Designing a minibinder against TusA, the tRNA 2-thiouridine synthesizing protein A

Our target today is tRNA 2-thiouridine synthesizing protein A, from Gammaproteobacteria, and the binder is a 94-residue minibinder.

The target sequence: MDSSQLKIVTIDAIGQPCPMPLLMLKRALKANSITETKFHLISSDENSEVDILRYCQLHHLQCRFQMISDHEFHYEIAQNMQD

The starting binder: SELEKYIKIIEDILKNNKKKHAEVIKIFIEALSAIMKHMKLMSKKDENEFYDIIDLLDEVDPKPSKKSKKRAKKVAKSLKKFLKKMLKKVKANN

Please keep in mind that every structure and every outcome I describe is computed; nobody has measured any of this binding in an assay.

The first round carries two substitutions, F50Y and I54M, both on the binder's helix 3. Together, F50Y and I54M are predicted to enhance affinity for the target, so both go into the template. Phe50 had no steady contact with the target, whereas Tyr50 hydrogen-bonds to the target's Asp51. Ile54 sat against the target's Pro19 and Leu23, and Met54 now lies on Leu22 and Leu23. The new hydroxyl beside an acidic residue may well help, but the two changes arrive together, so neither can claim the credit.

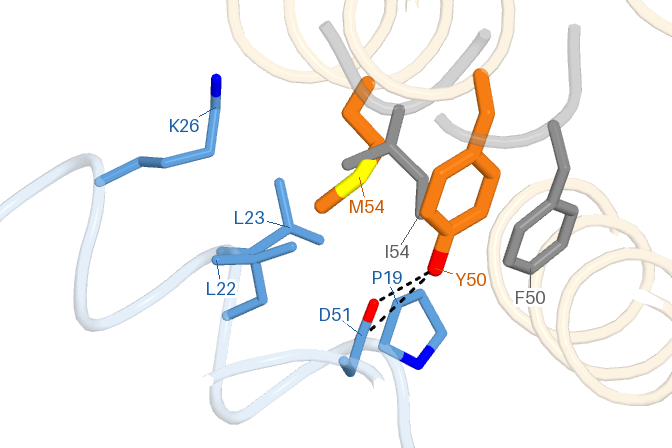
Close-up of F50Y and I54M, with the old side chains in gray, the new ones in orange and the target's residues, including Leu22, Leu23 and Asp51, in blue. Dashes in these pictures mark polar contacts in a single prediction; the description keeps to bonds found in a majority of the models.

The next round brings three substitutions: S33N on helix 2, and E47N and D58S on helix 3. What the trio does, basically, is leave predicted binding about as it was, and the template stays put. Asn33 keeps the hydrogen bond that Ser33 makes to the backbone of the target's Cys18. Glu47 gives up a salt bridge with the target's Arg54, but Asn47 still hydrogen-bonds there. Asp58 loses its salt bridges with Arg27 and Lys30, while Ser58 rests on Lys26 and reaches Lys30 through a backbone hydrogen bond. Perhaps the new polar contacts make up for the lost charge pairs, though a gain and a loss could also be cancelling out.

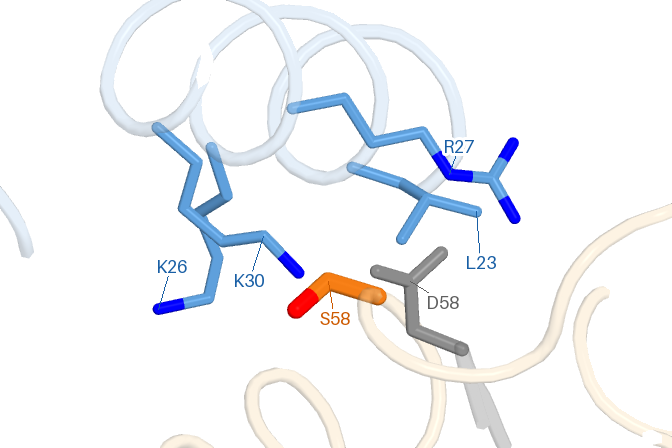
Close-up of D58S, with the target's Leu23, Lys26, Arg27 and Lys30.

Now a single substitution, L32I, on helix 2. The predicted effect of L32I on binding is unfavorable, and Leu32 stays in the template. Leu32 sits against the target's Pro19. With Ile32, the model no longer settles on a reliable placement against the target. Leucine and isoleucine are equally greasy and equal in size, so the difference presumably lies in the shape of the side chain; the contacts alone don't tell us more.

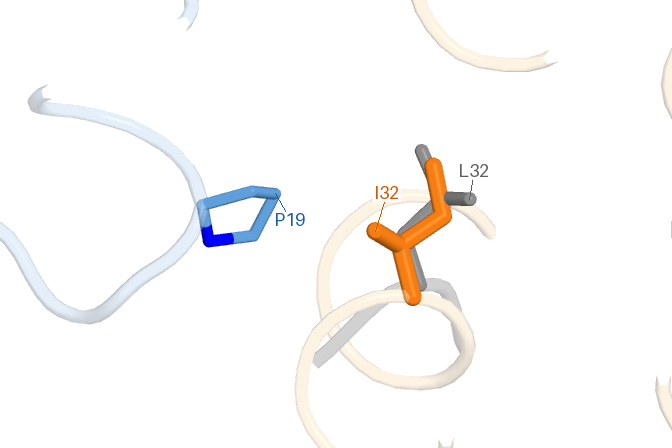
Close-up of L32I, with the target's Pro19.

The following round pairs M36Y on helix 2 with Y51E on helix 3. On the matter of M36Y and Y51E, predicted binding suffers badly, and the template is unchanged. Met36 had been touching the target's Cys18, Asn47 and Asp51, and Tyr51 had been lying across Leu22, Tyr55, Leu58 and His59. Neither replacement gets a dependable position in the model. Glu51 would put a charge where an aromatic ring met mostly nonpolar neighbors, which plausibly hurts, but this round can't separate that from the bulkier Tyr36.

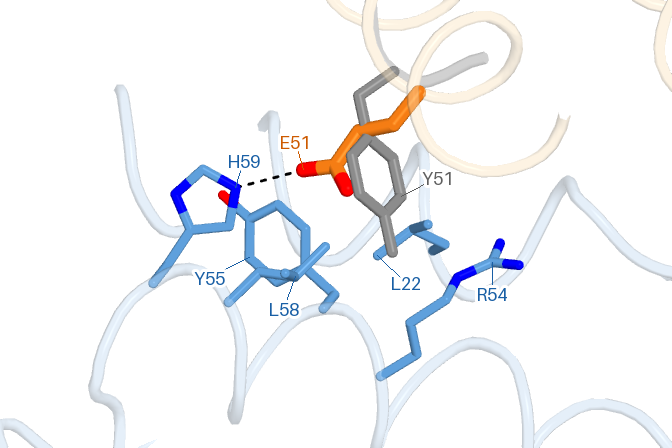
Close-up of Y51E, with the target's Leu22, Arg54, Tyr55, Leu58 and His59.

Next come M54T and D61I, both on helix 3. The complex formed by the target and the binder bearing M54T and D61I is likely tighter than with the running best, and both changes are carried forward. Met54 lay on the target's Leu22 and Leu23; Thr54 instead touches Pro19 and Leu22 and adds a hydrogen bond to Lys26. Asp61 had no steady partner, while Ile61 rests on the target's Met20. Swapping a charge for a greasy side chain beside a methionine is sensible chemistry, and so is threonine's extra hydrogen bond, but the round doesn't say which matters more.

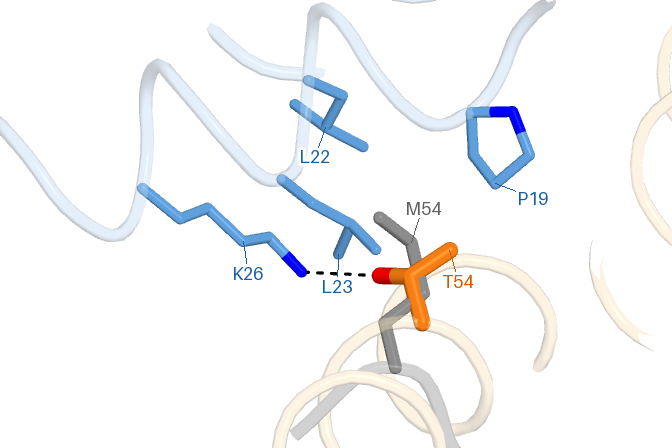
Close-up of M54T, with the target's Pro19, Leu22, Leu23 and Lys26.

We go back to helix 2 for a single substitution, M36V. M36V is predicted to enhance affinity for the target by a large margin, and Val36 joins the template. Curiously, the contact list gets shorter at this position: Met36 touched the target's Cys18, Asn47 and Asp51, and Val36 keeps only Cys18 and Asn47. Nearby, though, the binder's Met39 now reaches Asp51. My inference is that space is tight here and a smaller side chain lets the helix sit better.

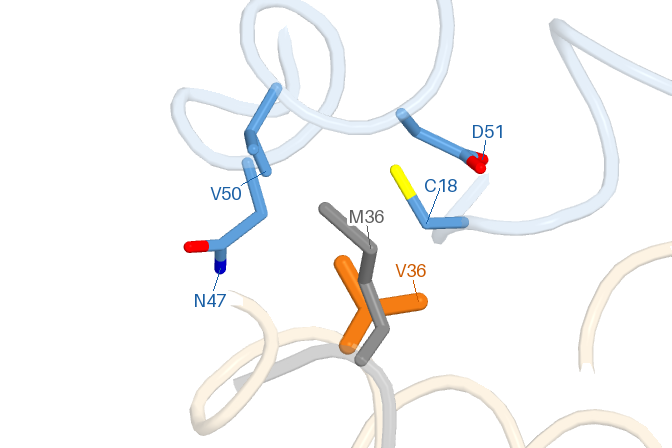
Close-up of M36V, with the target's Cys18, Asn47, Val50 and Asp51.

The next round carries V36M on helix 2, which restores the earlier residue, together with F82L on helix 4. What V36M and F82L do, basically, is reduce predicted binding, and by a lot, so the template keeps Val36 and Phe82. Met36 shifts onto the target's Val50 and Asp51 and leaves Cys18 and Asn47. Met39 loses Asp51, and Ile61 loses Met20. Position 82 has no steady target contact with either residue. The result agrees with the previous round, and the larger methionine is the likelier culprit, although F82L was never tested alone.

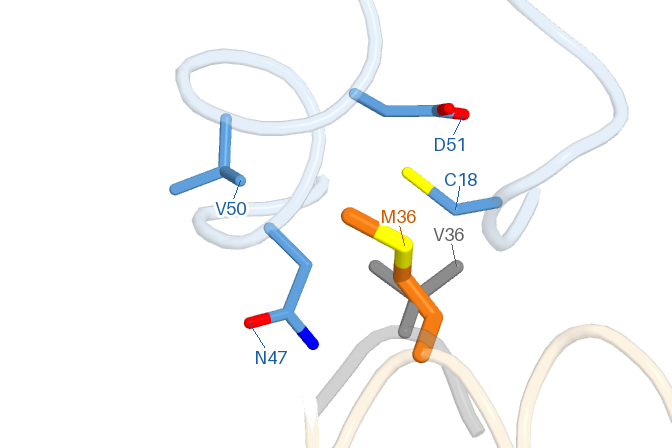
Close-up of V36M, with the target's Cys18, Asn47, Val50 and Asp51.

Here we have K37D on helix 2 and L57I on helix 3. The prediction for K37D with L57I is strongly unfavorable, and neither is kept. Asp37 actually gains a hydrogen bond to the target's Asn47, where Lys37 made only slight contact. Leu57, however, sits firmly against the target's Leu23, and Ile57 just grazes it. Thr54 also loses Pro19, and Asp58 loses Leu23. The weakened greasy contact at 57 may be what costs us, since the polar gain at 37 clearly doesn't rescue the pair.

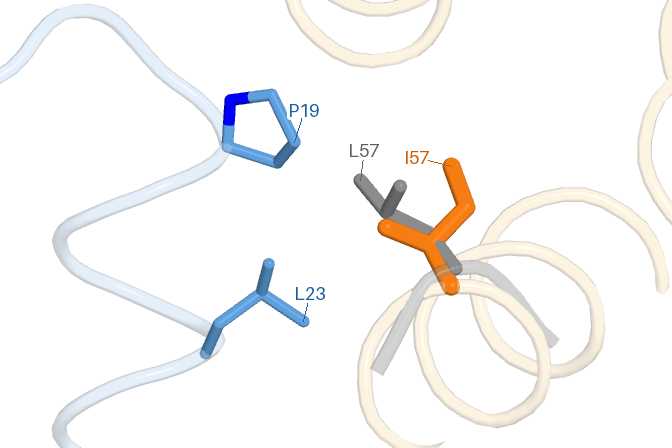
Close-up of L57I, with the target's Pro19 and Leu23.

The next two substitutions are I29E on helix 2 and D58E on helix 3. On the matter of I29E and D58E, predicted binding suffers severely, and the template stands. Glu29 still lies against the target's Met20, as Ile29 did. Asp58 trades its salt bridge with Arg27 and its contact with Leu23 for a salt bridge with Lys30 and a contact with Lys26. Around them, Thr54 loses Pro19, Leu57 loses Leu23 and Ile61 loses Met20. A charge facing a methionine is a poor match, and the longer acid at 58 swaps partners; either could be responsible.

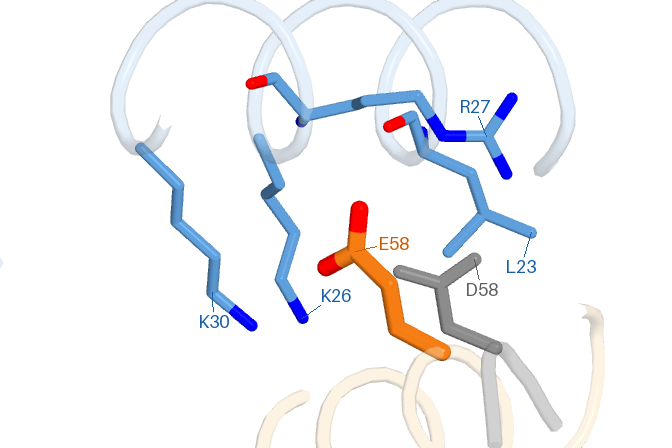
Close-up of D58E, with the target's Leu23, Lys26, Arg27 and Lys30.

Position 29 comes up again, this time alone, with I29Q. The complex formed by the target and the binder bearing I29Q is likely no different from the running best, and the template keeps Ile29. Gln29 holds the same contact with the target's Met20. Glutamine is polar but uncharged, so it seems this spot doesn't insist on a greasy side chain. That leaves the charge of Glu29 as one possible problem in the previous round, with D58E still a suspect.

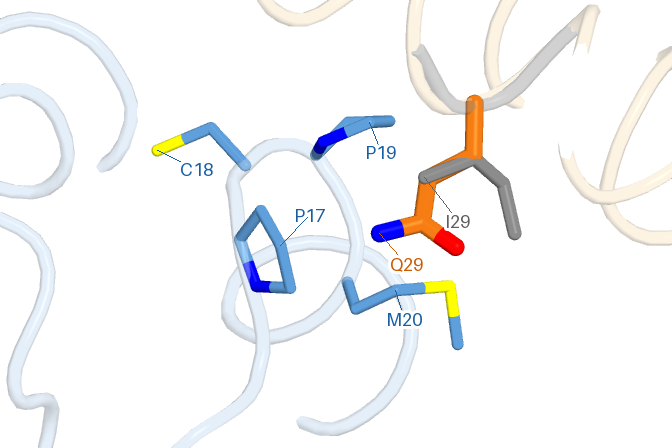
Close-up of I29Q, with the target's Pro17, Cys18, Pro19 and Met20.

Now three substitutions at once: E11D on helix 1, and K44L and I61M on helix 3. E11D, K44L and I61M together are predicted to enhance affinity for the target, and all three enter the template. Position 11 has no steady target contact before or after. Leu44 just brushes the target's Arg54 and Leu58, where Lys44 had nothing steady. Met61 keeps Ile61's place against the target's Met20. The contacts hardly change, so they don't really explain the gain.

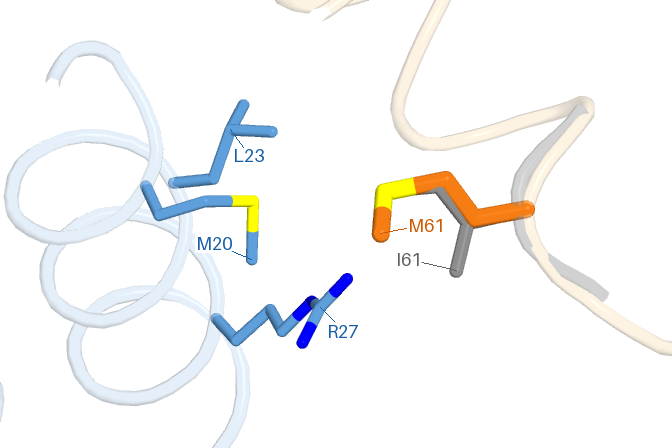
Close-up of I61M, with the target's Met20, Leu23 and Arg27.

The next round takes one of those three back, with L44K on helix 3. What L44K does, basically, is leave predicted binding as it was, and Leu44 stays in the template. Lys44 lies against the target's Leu58, while Leu44 only skims Arg54 and Leu58. The long carbon chain of a lysine can cover a leucine reasonably well, which may be why the swap costs nothing. It also suggests that K44L contributed little to the previous gain.

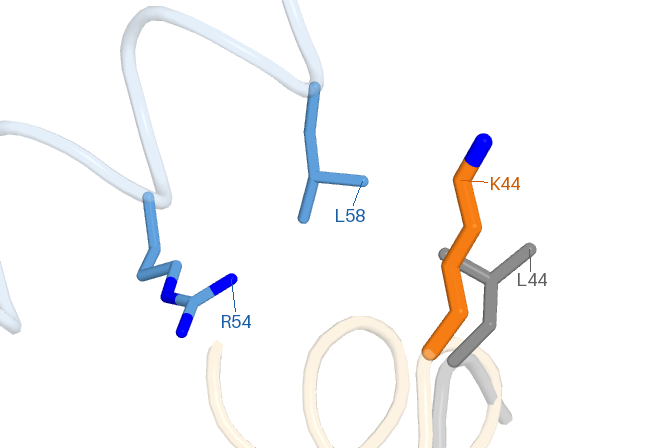
Close-up of L44K, with the target's Arg54 and Leu58.

Staying on helix 3, we have Y51K and D58R. The predicted effect of Y51K and D58R is heavily unfavorable, and both are dropped. Tyr51 is a busy residue: it lies against the target's Leu22, Tyr55 and Leu58, its side chain hydrogen-bonds to the backbone of Asp51 and Tyr55, and its own backbone hydrogen-bonds to Lys26. Asp58 touches Leu23 and forms a salt bridge with Arg27. Neither new residue is placed reliably. Two added positive charges facing a surface rich in lysine and arginine probably repel it.

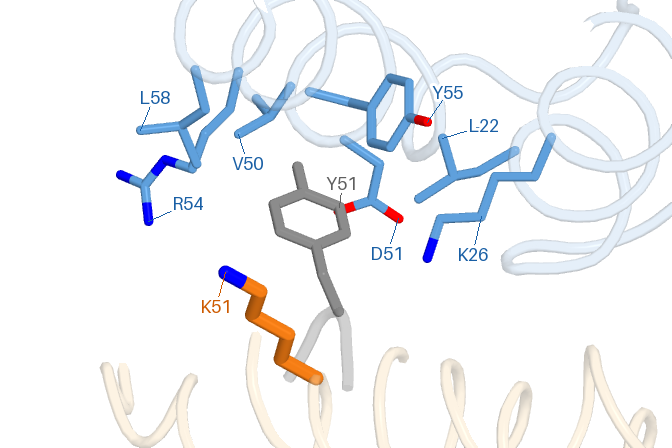
Close-up of Y51K, with the target's Leu22, Lys26, Val50, Asp51, Arg54, Tyr55 and Leu58.

A gentler pair follows at neighboring positions, Y50F and Y51F. On the matter of Y50F and Y51F, predicted binding suffers, though less drastically than in the previous round, and both tyrosines remain. Phe50 loses the contact and the hydrogen bond to the target's Asp51 and merely grazes Pro19. Phe51 keeps Leu22, Tyr55, Leu58 and the backbone hydrogen bond to Lys26, but not the side-chain hydrogen bonds to the backbone of Asp51 and Tyr55. The rings stay and the hydroxyls go, so the lost hydrogen bonds are the natural suspects, with no way to divide the blame.

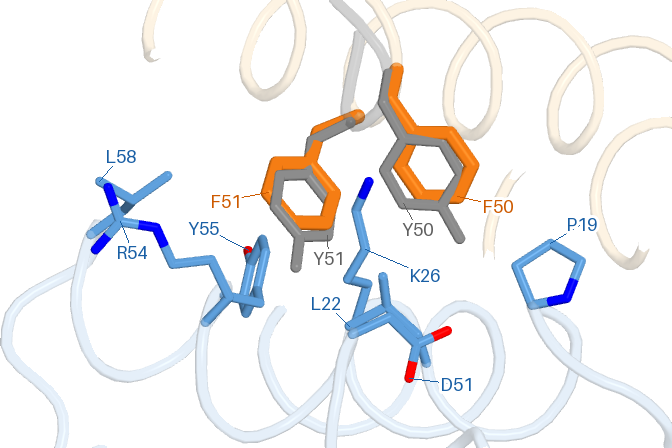
Close-up of Y50F and Y51F, with target residues including Pro19, Leu22, Lys26, Asp51, Tyr55 and Leu58.

The next substitution stands alone: T54R, on helix 3. The complex formed by the target and the binder bearing T54R is likely far looser than with the running best, and Thr54 stays. Thr54 touches the target's Pro19 and Leu22 and hydrogen-bonds to Lys26. Arg54 has no trustworthy position in the model. An arginine is much larger and carries the same charge as that lysine, so crowding and repulsion both seem likely.

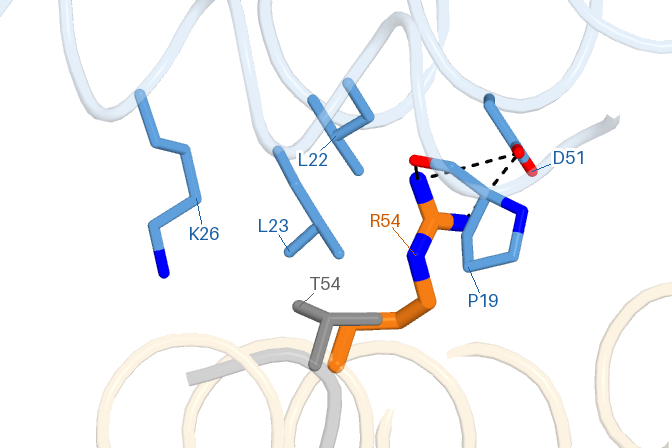
Close-up of T54R, with the target's Pro19, Leu22, Leu23, Lys26 and Asp51.

Next, V36I on helix 2 and E47R on helix 3. V36I and E47R together are predicted to reduce affinity for the target sharply, and the template is untouched. Ile36 still meets the target's Asn47 and Asp51, but it exchanges Cys18 for Val50. Met39 loses Asp51. Glu47 had a salt bridge with the target's Arg54, and Arg47 instead brings a like charge close to it. That repulsion is an obvious candidate, but the extra bulk at 36 may contribute too.

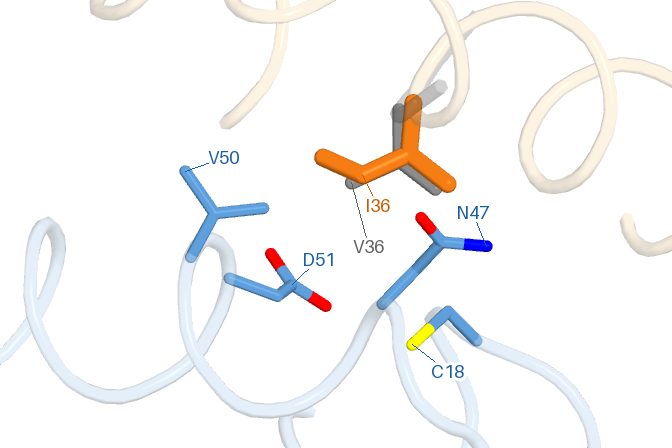
Close-up of V36I, with the target's Cys18, Asn47, Val50 and Asp51.

Position 57 returns by itself, with L57R. What L57R does, basically, is reduce predicted binding severely, and Leu57 is retained. Leu57 sits against the target's Leu23, and Arg57 finds no steady contact at all. A charged side chain is a poor partner for a leucine, and here there is no second substitution to share the blame.

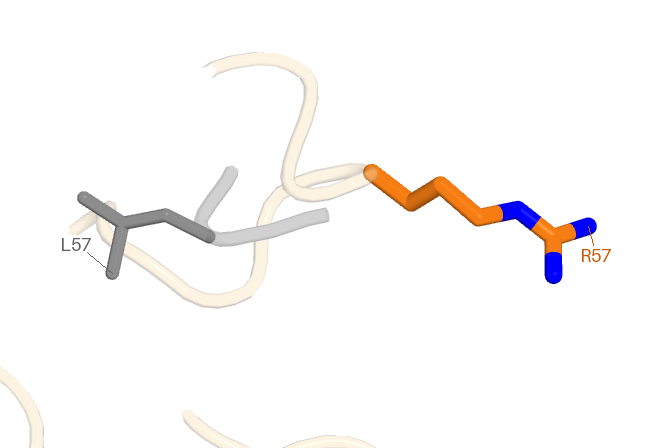
Close-up of L57R, with the old binder laid onto the new pose and no target residue close enough to be drawn.

The next round has three substitutions, all on helix 2: I29L, L32E and V36L. The prediction for I29L, L32E and V36L is very unfavorable, and none is carried forward. In the template, Ile29 touches the target's Met20, Leu32 touches Pro19, and Val36 meets Cys18, Asn47 and Asp51. None of the three replacements is placed with any confidence. The charge of Glu32 beside a proline is a likely cause, but the round doesn't isolate it.

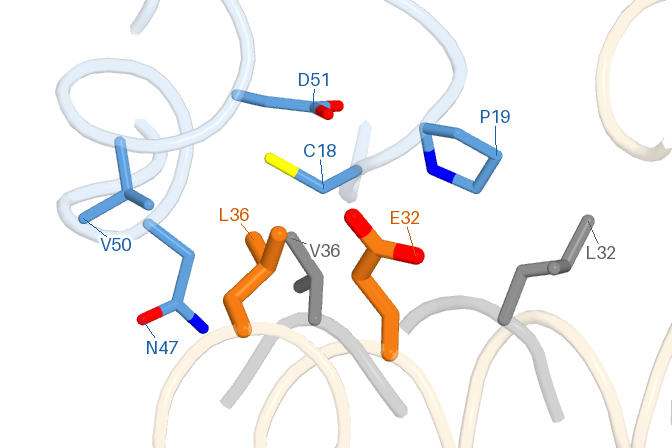
Close-up of L32E and V36L, with the target's Cys18, Pro19, Asn47, Val50 and Asp51.

Then come V36E on helix 2 and T54N on helix 3. On the matter of V36E and T54N, predicted binding suffers greatly, and the template holds. Val36 gives up its contacts with the target's Cys18, Asn47 and Asp51, and Thr54 gives up Pro19, Leu22 and the hydrogen bond to Lys26. Neither Glu36 nor Asn54 gets a reliable position. A larger, negatively charged residue near the target's Asp51 is a plausible cause, though Asn54 may share it.

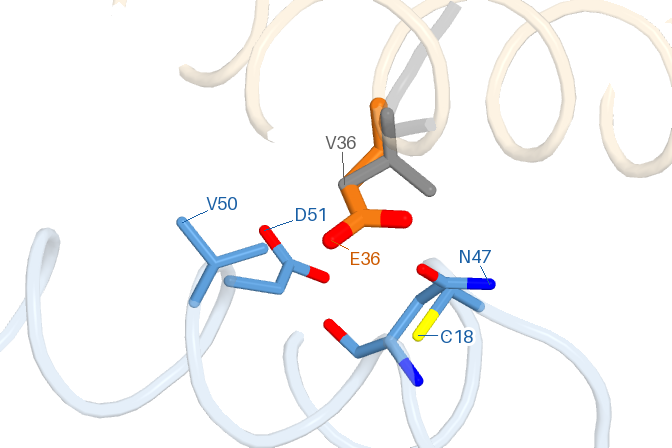
Close-up of V36E, with the variant laid onto the earlier design's pose and the target's Cys18, Asn47, Val50 and Asp51 drawn.

So the overall best is the template that took on E11D, K44L and I61M. Relative to the start it also carries M36V, F50Y, I54T and, at position 61, methionine in place of aspartate. It is predicted to bind far better than the starting design.

The final binder: SELEKYIKIIDDILKNNKKKHAEVIKIFIEALSAIVKHMKLMSLKDENEYYDITDLLDEVMPKPSKKSKKRAKKVAKSLKKFLKKMLKKVKANN

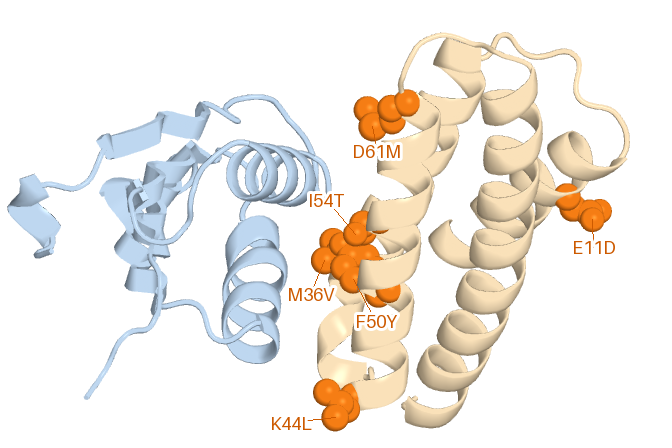
The whole final complex, with the target in pale blue, the binder in pale orange and the side chains that differ from the start as orange spheres.

What does this target want from a binder, then? The predictions favor two neighboring helices, 2 and 3, that set small and greasy side chains among well-placed acids.

On helix 2, position 36 wants something compact. Valine beats methionine on its own, and every round that put a larger residue there did far worse, though always with company. Position 32 wants leucine against the target's Pro19; even isoleucine loses ground. Position 29, over Met20, is more forgiving, since glutamine does as well as isoleucine, but a charge there is suspect.

On helix 3, Leu57 belongs against the target's Leu23, and arginine there is clearly unfavorable. Position 54 favors threonine, small and able to hydrogen-bond to Lys26, and it rejects arginine. Tyr51 looks central: charged replacements accompany large losses, and losing its hydroxyl together with Tyr50's costs affinity. Position 61 seems to suit a greasy residue near Met20, although it was never tested alone.

Then there is charge. This face of the target carries Lys26, Arg27, Lys30 and Arg54, and the binder answers with Asp55, Asp58 and Glu47. Asn47 and Ser58 were tolerated together, so those two salt bridges may not be essential, but positive charges facing this patch are best avoided. Asp55 was never varied, so its salt bridge with Lys26 is simply worth keeping.